The target was an LLM class flavin-dependent oxidoreductase from Amycolatopsis.

Target sequence: MTERPFRFGIVGTATDLAGWTDLARRAEDAGYDVLLSPDPQPAGDPFTLLSAAAAVTTTLHTGTFVAVERFRDRELLAWQASSLHGFTAGRFELGLGTGRPDAVGHAAKLGVEFGTRAERLTHLADTLAHLREQPDRPPLLVAAGGPKTLEVAARLADIVTLAWLPGTTEPEAKALVDHFRRACDRLDEIELSLNIMAVGDGPAPWVERFAGVTAEELVRRGAVTVLPGTHREQADTLLRRRDEYGTSYVTINASFLDEFAPVIELLKGR

Starting minibinder: LNMTDEEIYDAIVAMIQWESLIDDDDDEELTAIMKQGLAALELYKSPDFPKAFDDLLEAFGDYNRRNN

Predicted complex (target, then binder):
């Protein structure tokens, strides 16, 4: 096969268990493939929430997007990941990253050492290698933008999300993908993801505050992080991007759950 | 701050998730903004949260406008 089928992920949270399980059911019913949690997750521990989501669904996968690797003891992390993956018959993927300096306070609350960037990256690579030795390991996702993290992802990841910025243009995104492809000798083992900030012509109120510019300006710049136009135009854009730079795993914020669902239907089976 | 609780939660998730994808420790301004974000999150159930979150969105939006 020369291309991967589309997968669709939704990133979300909720205020309580009822809201969280409702989100999981709605995501599954709308045709999303994966419910994704950031770390920290506002509602609590990502593994706790993702277990609850898996319990109320039948086909929906769950994943971290991404867990800060240093927040948890390596052996505890490996056990949590393999348990969730095994107990759900493979409906879990583990996204990992180093975190940033702002995370040091949360690491202290958890009673764990955070370390320097170099130490955290070395620790991340060692943890990924350790996980790959486990027979029941989940798929491993790595977010990468810098040259050292890209090298780790090229060796050890199953899924790569490149570090897009809100204003990253399609030519810039293609250049980064092309660079990664030249640096990776196992591309047929890699699923590439594309993180979308906004879809359609009526963005959520937070999007323009978040981006610091209007959605119209992002479209005018050719930002890879927006999908303007009709649902058919959005689907056609995703098909073109998969053909041009191989991005087949599309992640969407929960504020667009309903708005994006028709695009999933248009791309069904593709 | 003219956002529903759901919209606020979606924006918080977006900030944490997008920041987690940034592979750069050297941006001290982004670090300060994200520390402000974590502090605002600790206030979530407080009457002070709407203003704290509005200030955070202003800082983050301004940062993105200048760096994009």
């Amino acid at each position: 096969m020369t291309e991967r089928p589309f997968r669709f992920g939704i990133v979300g949270t909720a205020t309580d268990l009822a809201g969280w399980t409702d989100l999981a059911r709605r995501a599954e019913d709308a045709g999303y493939d994966v419910l994704l949690s950031p770390d920290p997750q506002p509602a609590g521990d990502p593994f706790t929430l993702l277990s609850a989501a898996a319990a109320v669904t039948t086909t929906l996968h769950t994943g971290t997007f991404v867990a800060v690797e240093r927040f948890r003891d390596r052996e505890l992390l490996a056990w949590q990941a393999s348990s969730l993956h095994g107990f759900t018959a493979g409906r879990f993927e583990l996204g990992l990253g180093t975190g940033r300096p702002d995370a040091v306070g949360h690491a202290a609350k958890l009673g764990v050492e955070f370390g320097t960037r170099a130490e955290r990256l070395t620790h991340l690579a060692d943890t990924l290698a350790h996980l790959r030795e486990q027979p029941d390991r989940p798929p491993l996702l790595v977010a990468a933008g810098g040259p050292k993290t890209l090298e780790v992802a090229a060796r050890l990841a199953d899924i790569v999300t490149l570090a897009w910025l809100p204003g990253t243009t399609e030519p810039e995104a293609k250049a980064l993908v092309d660079h990664f492809r030249r640096a990776c000798d196992r591309l047929d083992e890699i699923e590439l993801s594309l993180n979308i900030m906004a879809v359609g012509d009526g963005p959520a109120p937070w999007v323009e505050r978040f981006a610091g510019v209007t959605a119209e300006e992002l479209v005018r710049r050719g930002a890879v992080t927006v999908l303007p136009g009709t649902h058919r135009e959005q689907a056609d854009t995703l098909l073109r991007r998969r053909d041009e730079y191989g991005t087949s795993y599309v992640t969407i914020n929960a504020s667009f759950l309903d708005e994006f669902a028709p695009v999933i239907e248009l791309l069904k089976g593709r | 701050l003219n956002m529903t609780d759901e919209e606020i939660y979606d924006a918080i998730v977006a900030m944490i998730q997008w920041e987690s994808l940034i592979d750069d420790d050297d941006d001290e301004e982004l670090t300060a903004i994200m520390k402000q974000g974590l502090a605002a999150l600790e206030l979530y159930k407080s009457p002070d949260f709407p203003k704290a979150f509005d200030d955070l969105l202003e800082a983050f939006g301004d940062y993105n406008r200048r760096n994009n």

All structures and binding outcomes here were computed, and none was measured.

E7K/Y9E/I22T/D24Q in the binder was expected to lower affinity sharply. Binder Tyr9 had rested against the target's Thr13, Ala14 and Thr15, which glutamate only grazed. Lys7 loosened the contact with target Pro205, and Thr22 gave up target Leu165. Lost packing was a plausible cause, though no single substitution could be blamed.

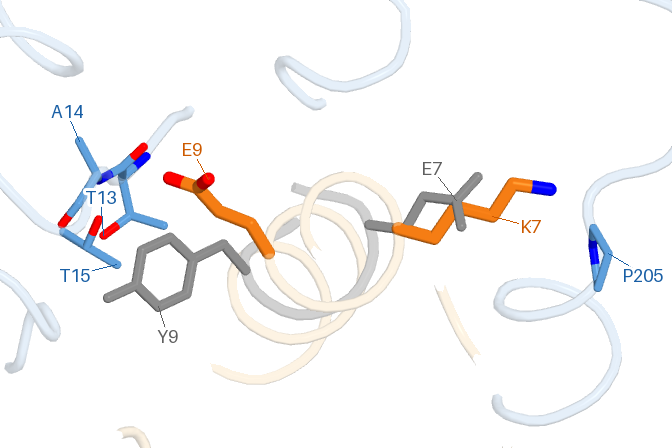
Y9E and E7K beside target Thr13, Ala14, Thr15 and Pro205, with old side chains gray, new ones orange and target residues blue. Each close-up shows one of several predicted models, with close polar atoms joined by dashes; some don't hold up in repeat predictions, and the text doesn't count them.

Model output for E58D showed essentially unaltered binding. The shorter acid on helix 3 still formed a salt bridge with target Arg209, so either length seemed to serve. The starting sequence remained the working design.

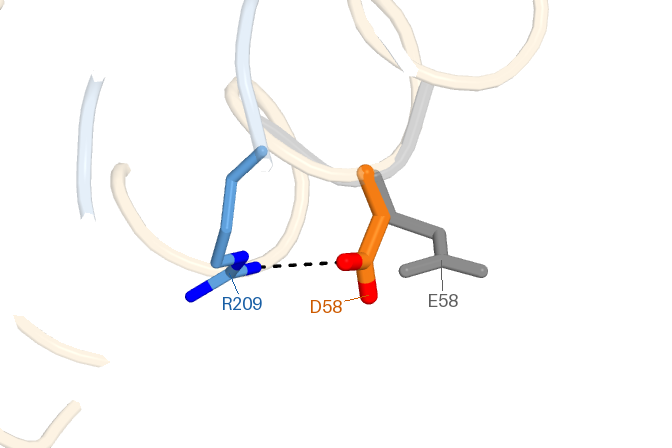
E58D beside target Arg209.

F60Y left the minibinder a stronger predicted binder and became the working design. Both rings lay against target Phe210, and the added hydroxyl had no evident partner. The benefit may have been indirect: binder Met15 now met target Trp206, and binder Trp18 hydrogen-bonded to the backbone of target Trp164.

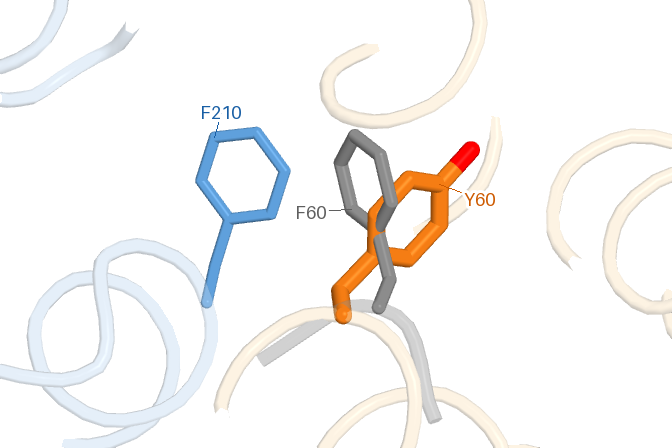
F60Y beside target Phe210.

D24N/N68S was expected to reduce affinity greatly. In the binder's acidic loop, neutral Asn24 traded a salt bridge with target Arg117 for an extra hydrogen bond to target Arg100. At the C-terminus, Ser68 lost asparagine's contacts with target Leu165 and Gly167. Either loss could have contributed.

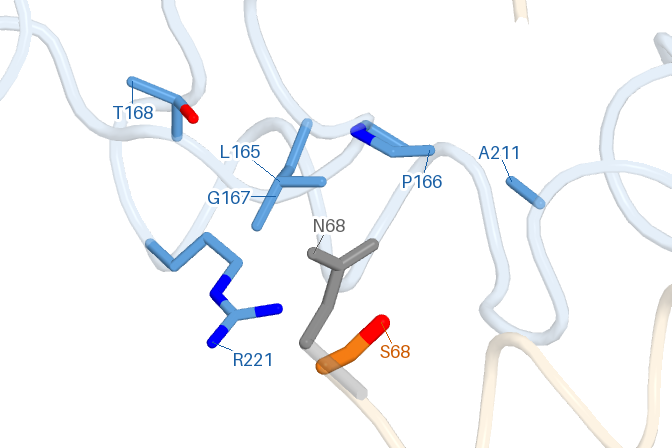
N68S near target Leu165, Gly167 and Arg221.

For L41F/F53Q/D54I/N64V, the model gave severely impaired binding and a different pose. On helix 3, Gln53 no longer reached target Trp206, Ile54 could not pair with target Arg209, and Val64 lost the hydrogen bond to the backbone of target Phe210. Binder Phe41 found new partners in target Gly105, His106 and Lys109, apparently too little compensation.

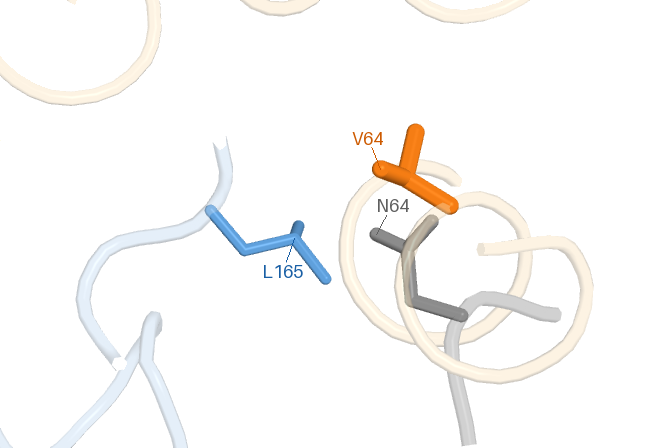
N64V near target Leu165, with the earlier binder overlaid on the new pose.

Y60W/G61L made for a much weaker predicted binder, with no reliable placement on the target. Binder Tyr60 had touched target Phe210, while Gly61 sat close to target Arg209, Phe210 and Gly212. Enlarging both may have crowded that face of helix 3, but there were no trustworthy contacts to check.

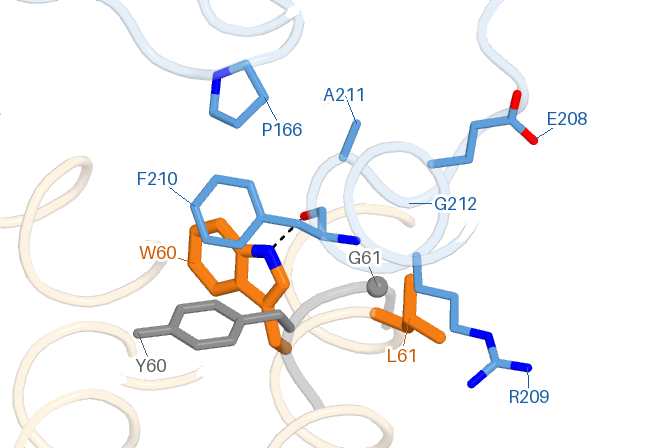
Y60W and G61L near target Arg209, Phe210 and Gly212.

E19Y/I22L/D24N/Y60F was expected to leave affinity about intact and was not adopted. Binder Tyr19 reached target Pro166 as well as Phe210, Leu22 moved toward target Ala163, and Phe60 stayed on target Phe210. Asn24 again lacked the bridge to target Arg117. Gains and losses may have cancelled.

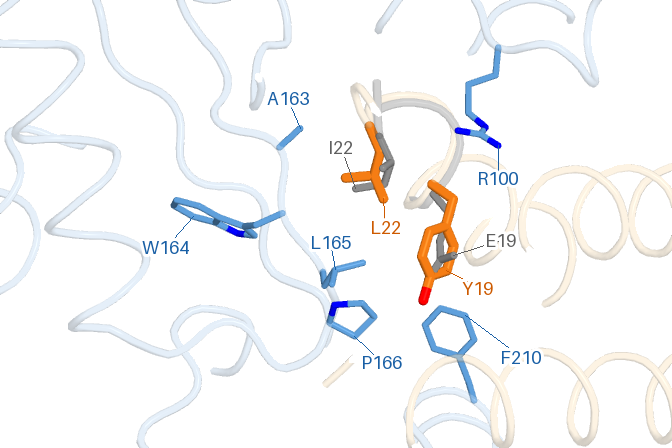
E19Y and I22L among target Ala163, Trp164, Pro166 and Phe210.

The prediction for D23E/K35P/Y60E/G61L was far poorer binding, without a dependable pose. Binder Asp23 had hydrogen-bonded to target Gly146 and Thr149, an arrangement probably sensitive to side-chain length. Proline could also have distorted helix 2, and Glu60 put a charge where a ring had met target Phe210. Their effects could not be separated.

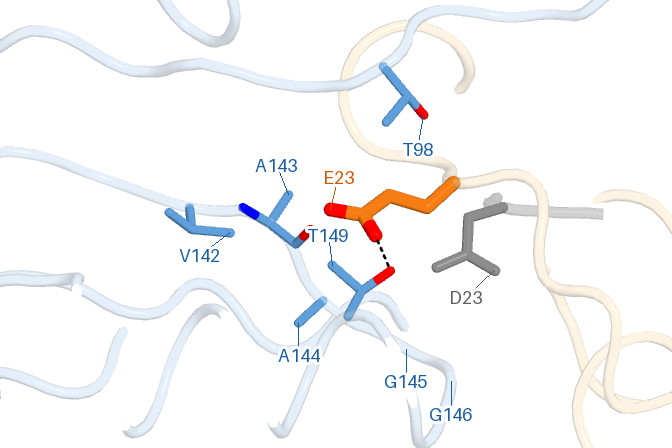
D23E near target Gly145, Gly146 and Thr149.

Y9E/N64V left a far weaker binder in the model. Binder Glu9 lost tyrosine's packing on target Thr15 and Pro42. Val64 still touched target Pro166 and Ala211, but had no amide to bond with the backbone of target Phe210. Both lost contacts looked like useful anchors.

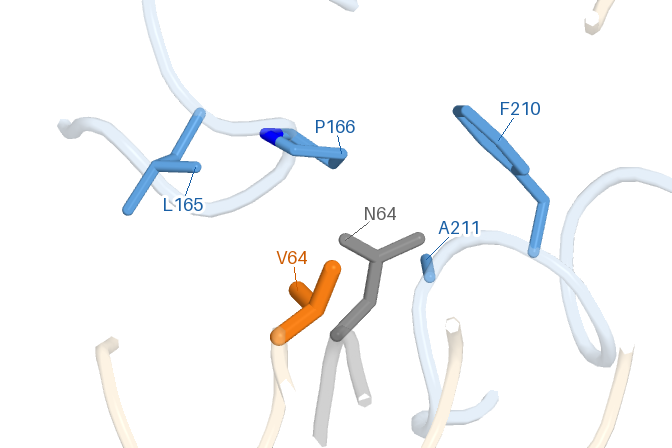
N64V beside target Pro166, Phe210 and Ala211.

L1M was expected to cut affinity substantially. The binder's N-terminal leucine had leaned on target Pro205, whereas the more flexible methionine found no lasting partner. Binder contacts with target Trp206, Pro166 and Phe210 also slipped. The local change alone hardly explained so large an effect.

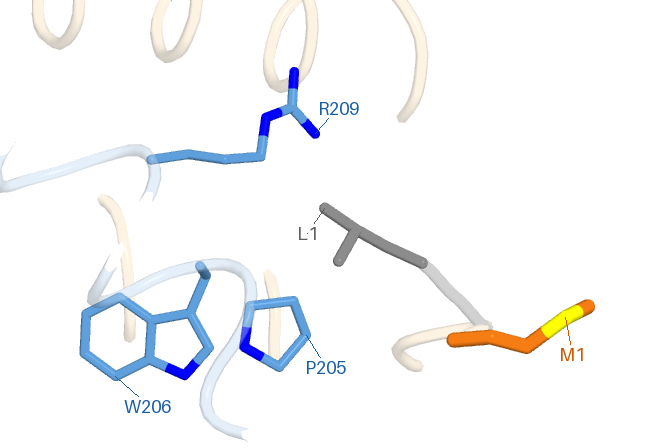
L1M near target Pro205, Trp206 and Arg209.

Modelling Y9R/V13L/Q17N/D27P gave strongly impaired binding. On helix 1, Asn17 kept a hydrogen bond to the backbone of target Phe65 but lost glutamine's packing on that residue and target Val11, presumably for lack of reach. Binder Arg9 lost target Pro42, which Leu13 picked up, and Pro27 made no stable contact.

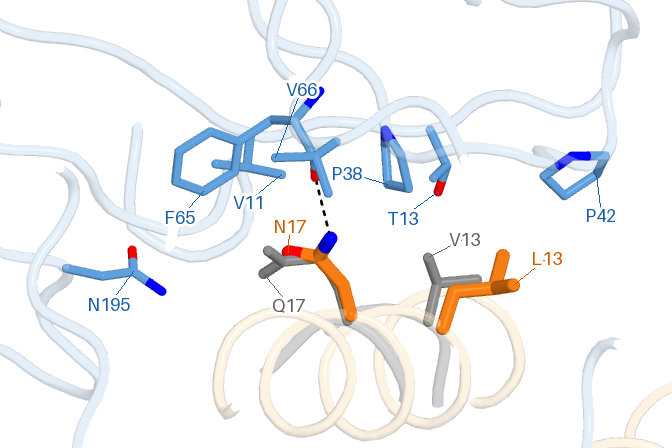
V13L and Q17N among target Val11, Thr13, Pro38, Pro42 and Phe65.

D24N alone made a weaker predicted binder. The backbone hydrogen bond to target Arg100 survived and another bond was added, but the salt bridge to target Arg117 went. Binder Asp25 took over that pairing, yet packing on target Trp206, Pro166 and Phe210 loosened. The charge seemed helpful in this background.

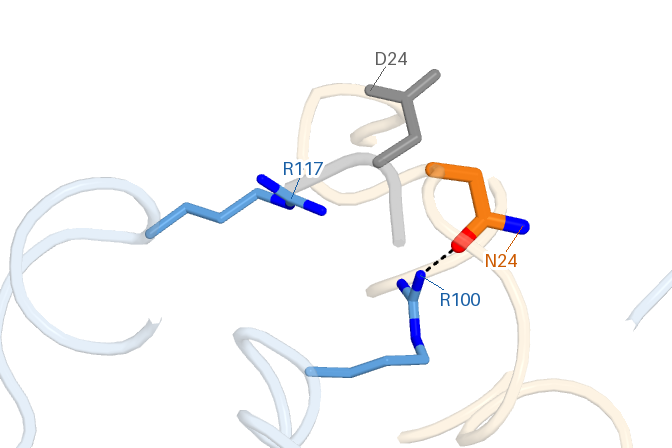
D24N beside target Arg100 and Arg117.

L21D/D24E was expected to weaken affinity drastically, and no credible pose emerged. Binder Leu21 had nestled against target Phe65, Val66 and Ala143. Burying a carboxylate among such nonpolar groups is costly, making L21D the likelier cause, although the longer acid at position 24 was never tested alone.

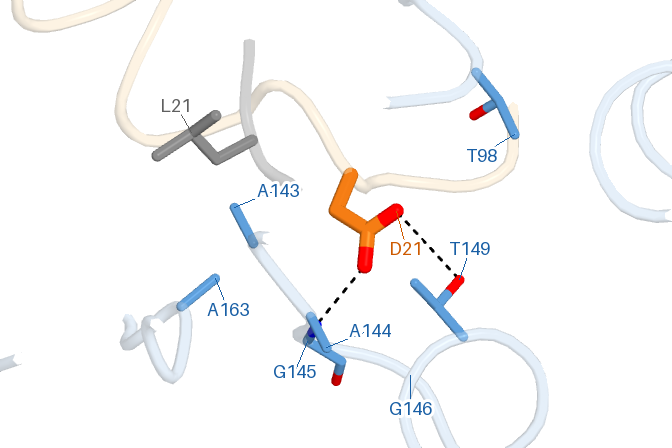
L21D near target Ala143, Gly145 and Ala163.

Model output for N68S alone was heavily impaired binding. Binder Asn68 had lain against target Leu165 and Gly167 and hydrogen-bonded to the latter's backbone. Serine bonded to target Arg221 instead, suggesting that the shorter side chain could not hold the tail against that loop.

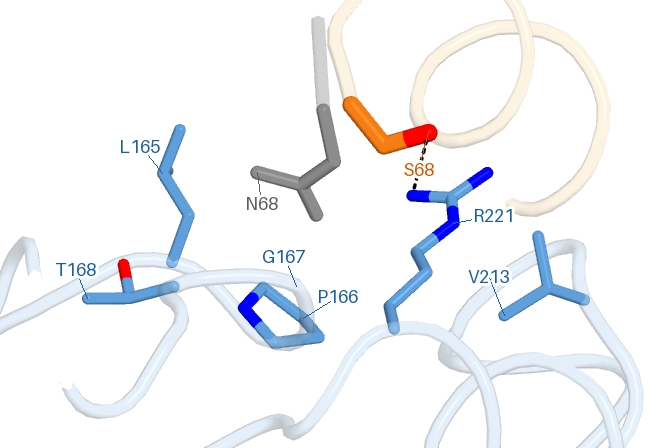
N68S near target Leu165, Gly167 and Arg221.

E58D/R66K produced a stronger predicted binder and became the working design. Binder Glu58 had by then only brushed target Arg209, and aspartate restored the salt bridge. Neither residue at position 66 held a target contact. The bridge offered an explanation, but E58D alone had been neutral earlier, so the credit stayed with the pair.

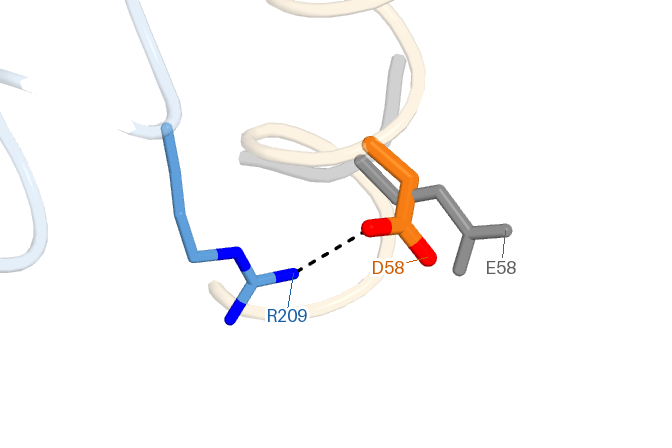
E58D next to target Arg209.

W18M/N68S was expected to lower affinity. Binder Trp18 had filled a broad site including target Pro166, Asn195, Met197 and Phe210, and hydrogen-bonded to the backbone of target Trp164. Methionine covered less and lacked that donor. Ser68 again lost target Gly167, and its earlier showing meant W18M need not have been responsible.

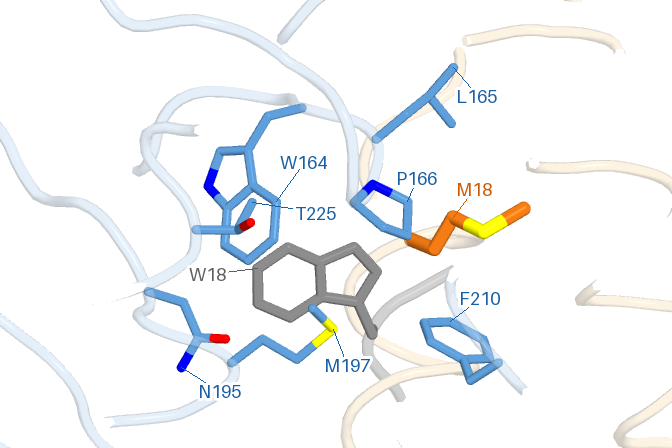
W18M among target Trp164, Pro166, Met197 and Phe210.

For S20A/L21K/D23K/M34P, the model showed much poorer binding and a shifted pose. Binder Lys21 left the nonpolar patch at target Phe65 and Val66. Lys23 reversed the charge beside target Arg117, losing the salt bridge and the hydrogen bonds to target Gly145, Gly146 and Thr149. Both changes looked unfavorable, and Pro34 may also have strained helix 2.

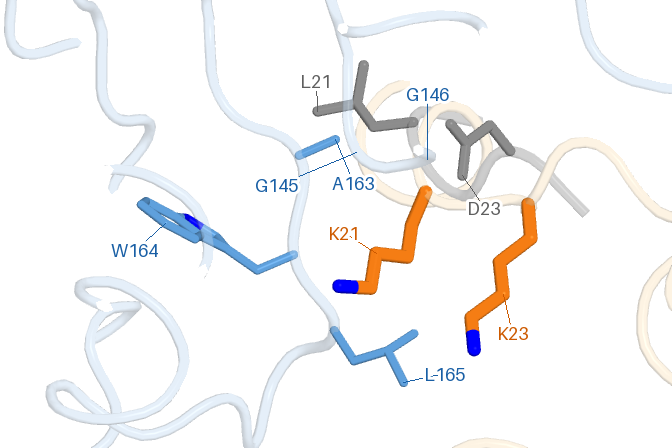
L21K and D23K near target Gly145, Gly146 and Trp164, with the earlier binder overlaid on the new pose.

D10A/W18M/E19M/D24N left the minibinder a stronger predicted binder and was adopted. Binder Met18 sat against target Met197 and Phe210, while Met19 replaced a charged group beside that same ring, perhaps a better match. Ala10 gave up a hydrogen bond to target Thr13. Asn24 kept the backbone bond to target Arg100, and in this background Asp24 had no salt bridge to lose. The contacts did not reveal which substitution drove the gain.

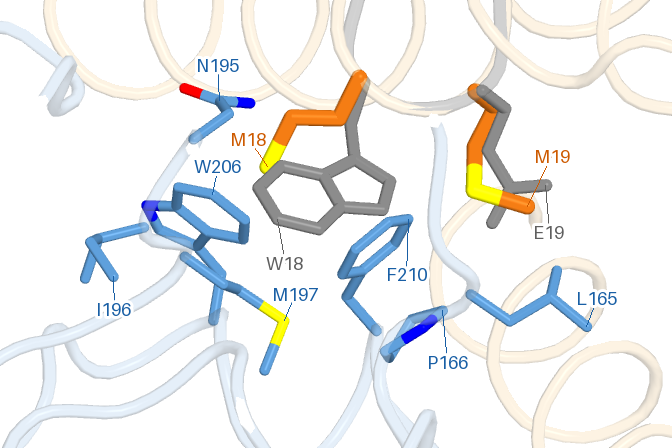
W18M and E19M near target Pro166, Met197, Trp206 and Phe210.

That design was the best overall, predicted to bind far better than the start through a confidently modelled interface. It carried D10A/W18M/E19M/D24N/E58D/F60Y/R66K.

Final sequence: LNMTDEEIYAAIVAMIQMMSLIDNDDDEELTAIMKQGLAALELYKSPDFPKAFDDLLDAYGDYNRKNN

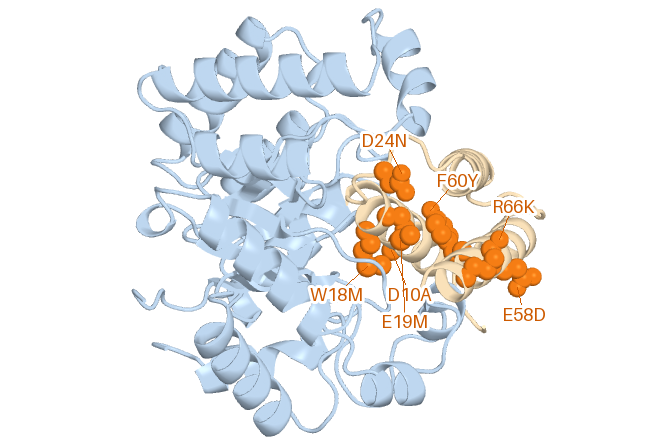
The final complex, with the target pale blue, the binder pale orange and the substituted side chains as orange spheres.

The predictions favored nonpolar side chains around target Trp206 and Phe210, supplied by binder Met15, Met18, Met19, Phe53, Leu57 and Tyr60. They also favored keeping binder Leu21 on target Phe65 and Val66, Gln17 reaching target Val11, Tyr9 on target Thr15 and Pro42, and Leu1 on target Pro205.

Acids suited the target's arginines: binder Asp23 with Arg117, Asp25 with Arg120, and Asp54 and Asp58 with Arg209. Position 24 accepted asparagine in some combinations. Binder Asn64 and Asn68 supplied hydrogen bonds to the target backbone at Phe210 and Gly167.

The clearest substitutions to avoid were N68S and L1M, each costly on its own. Designs with a charge at binder position 9 or 21, a replacement for Asp23 or Asn64, leucine at 61, or proline in helix 2 also had much weaker predicted binding, though these changes were only tested alongside others.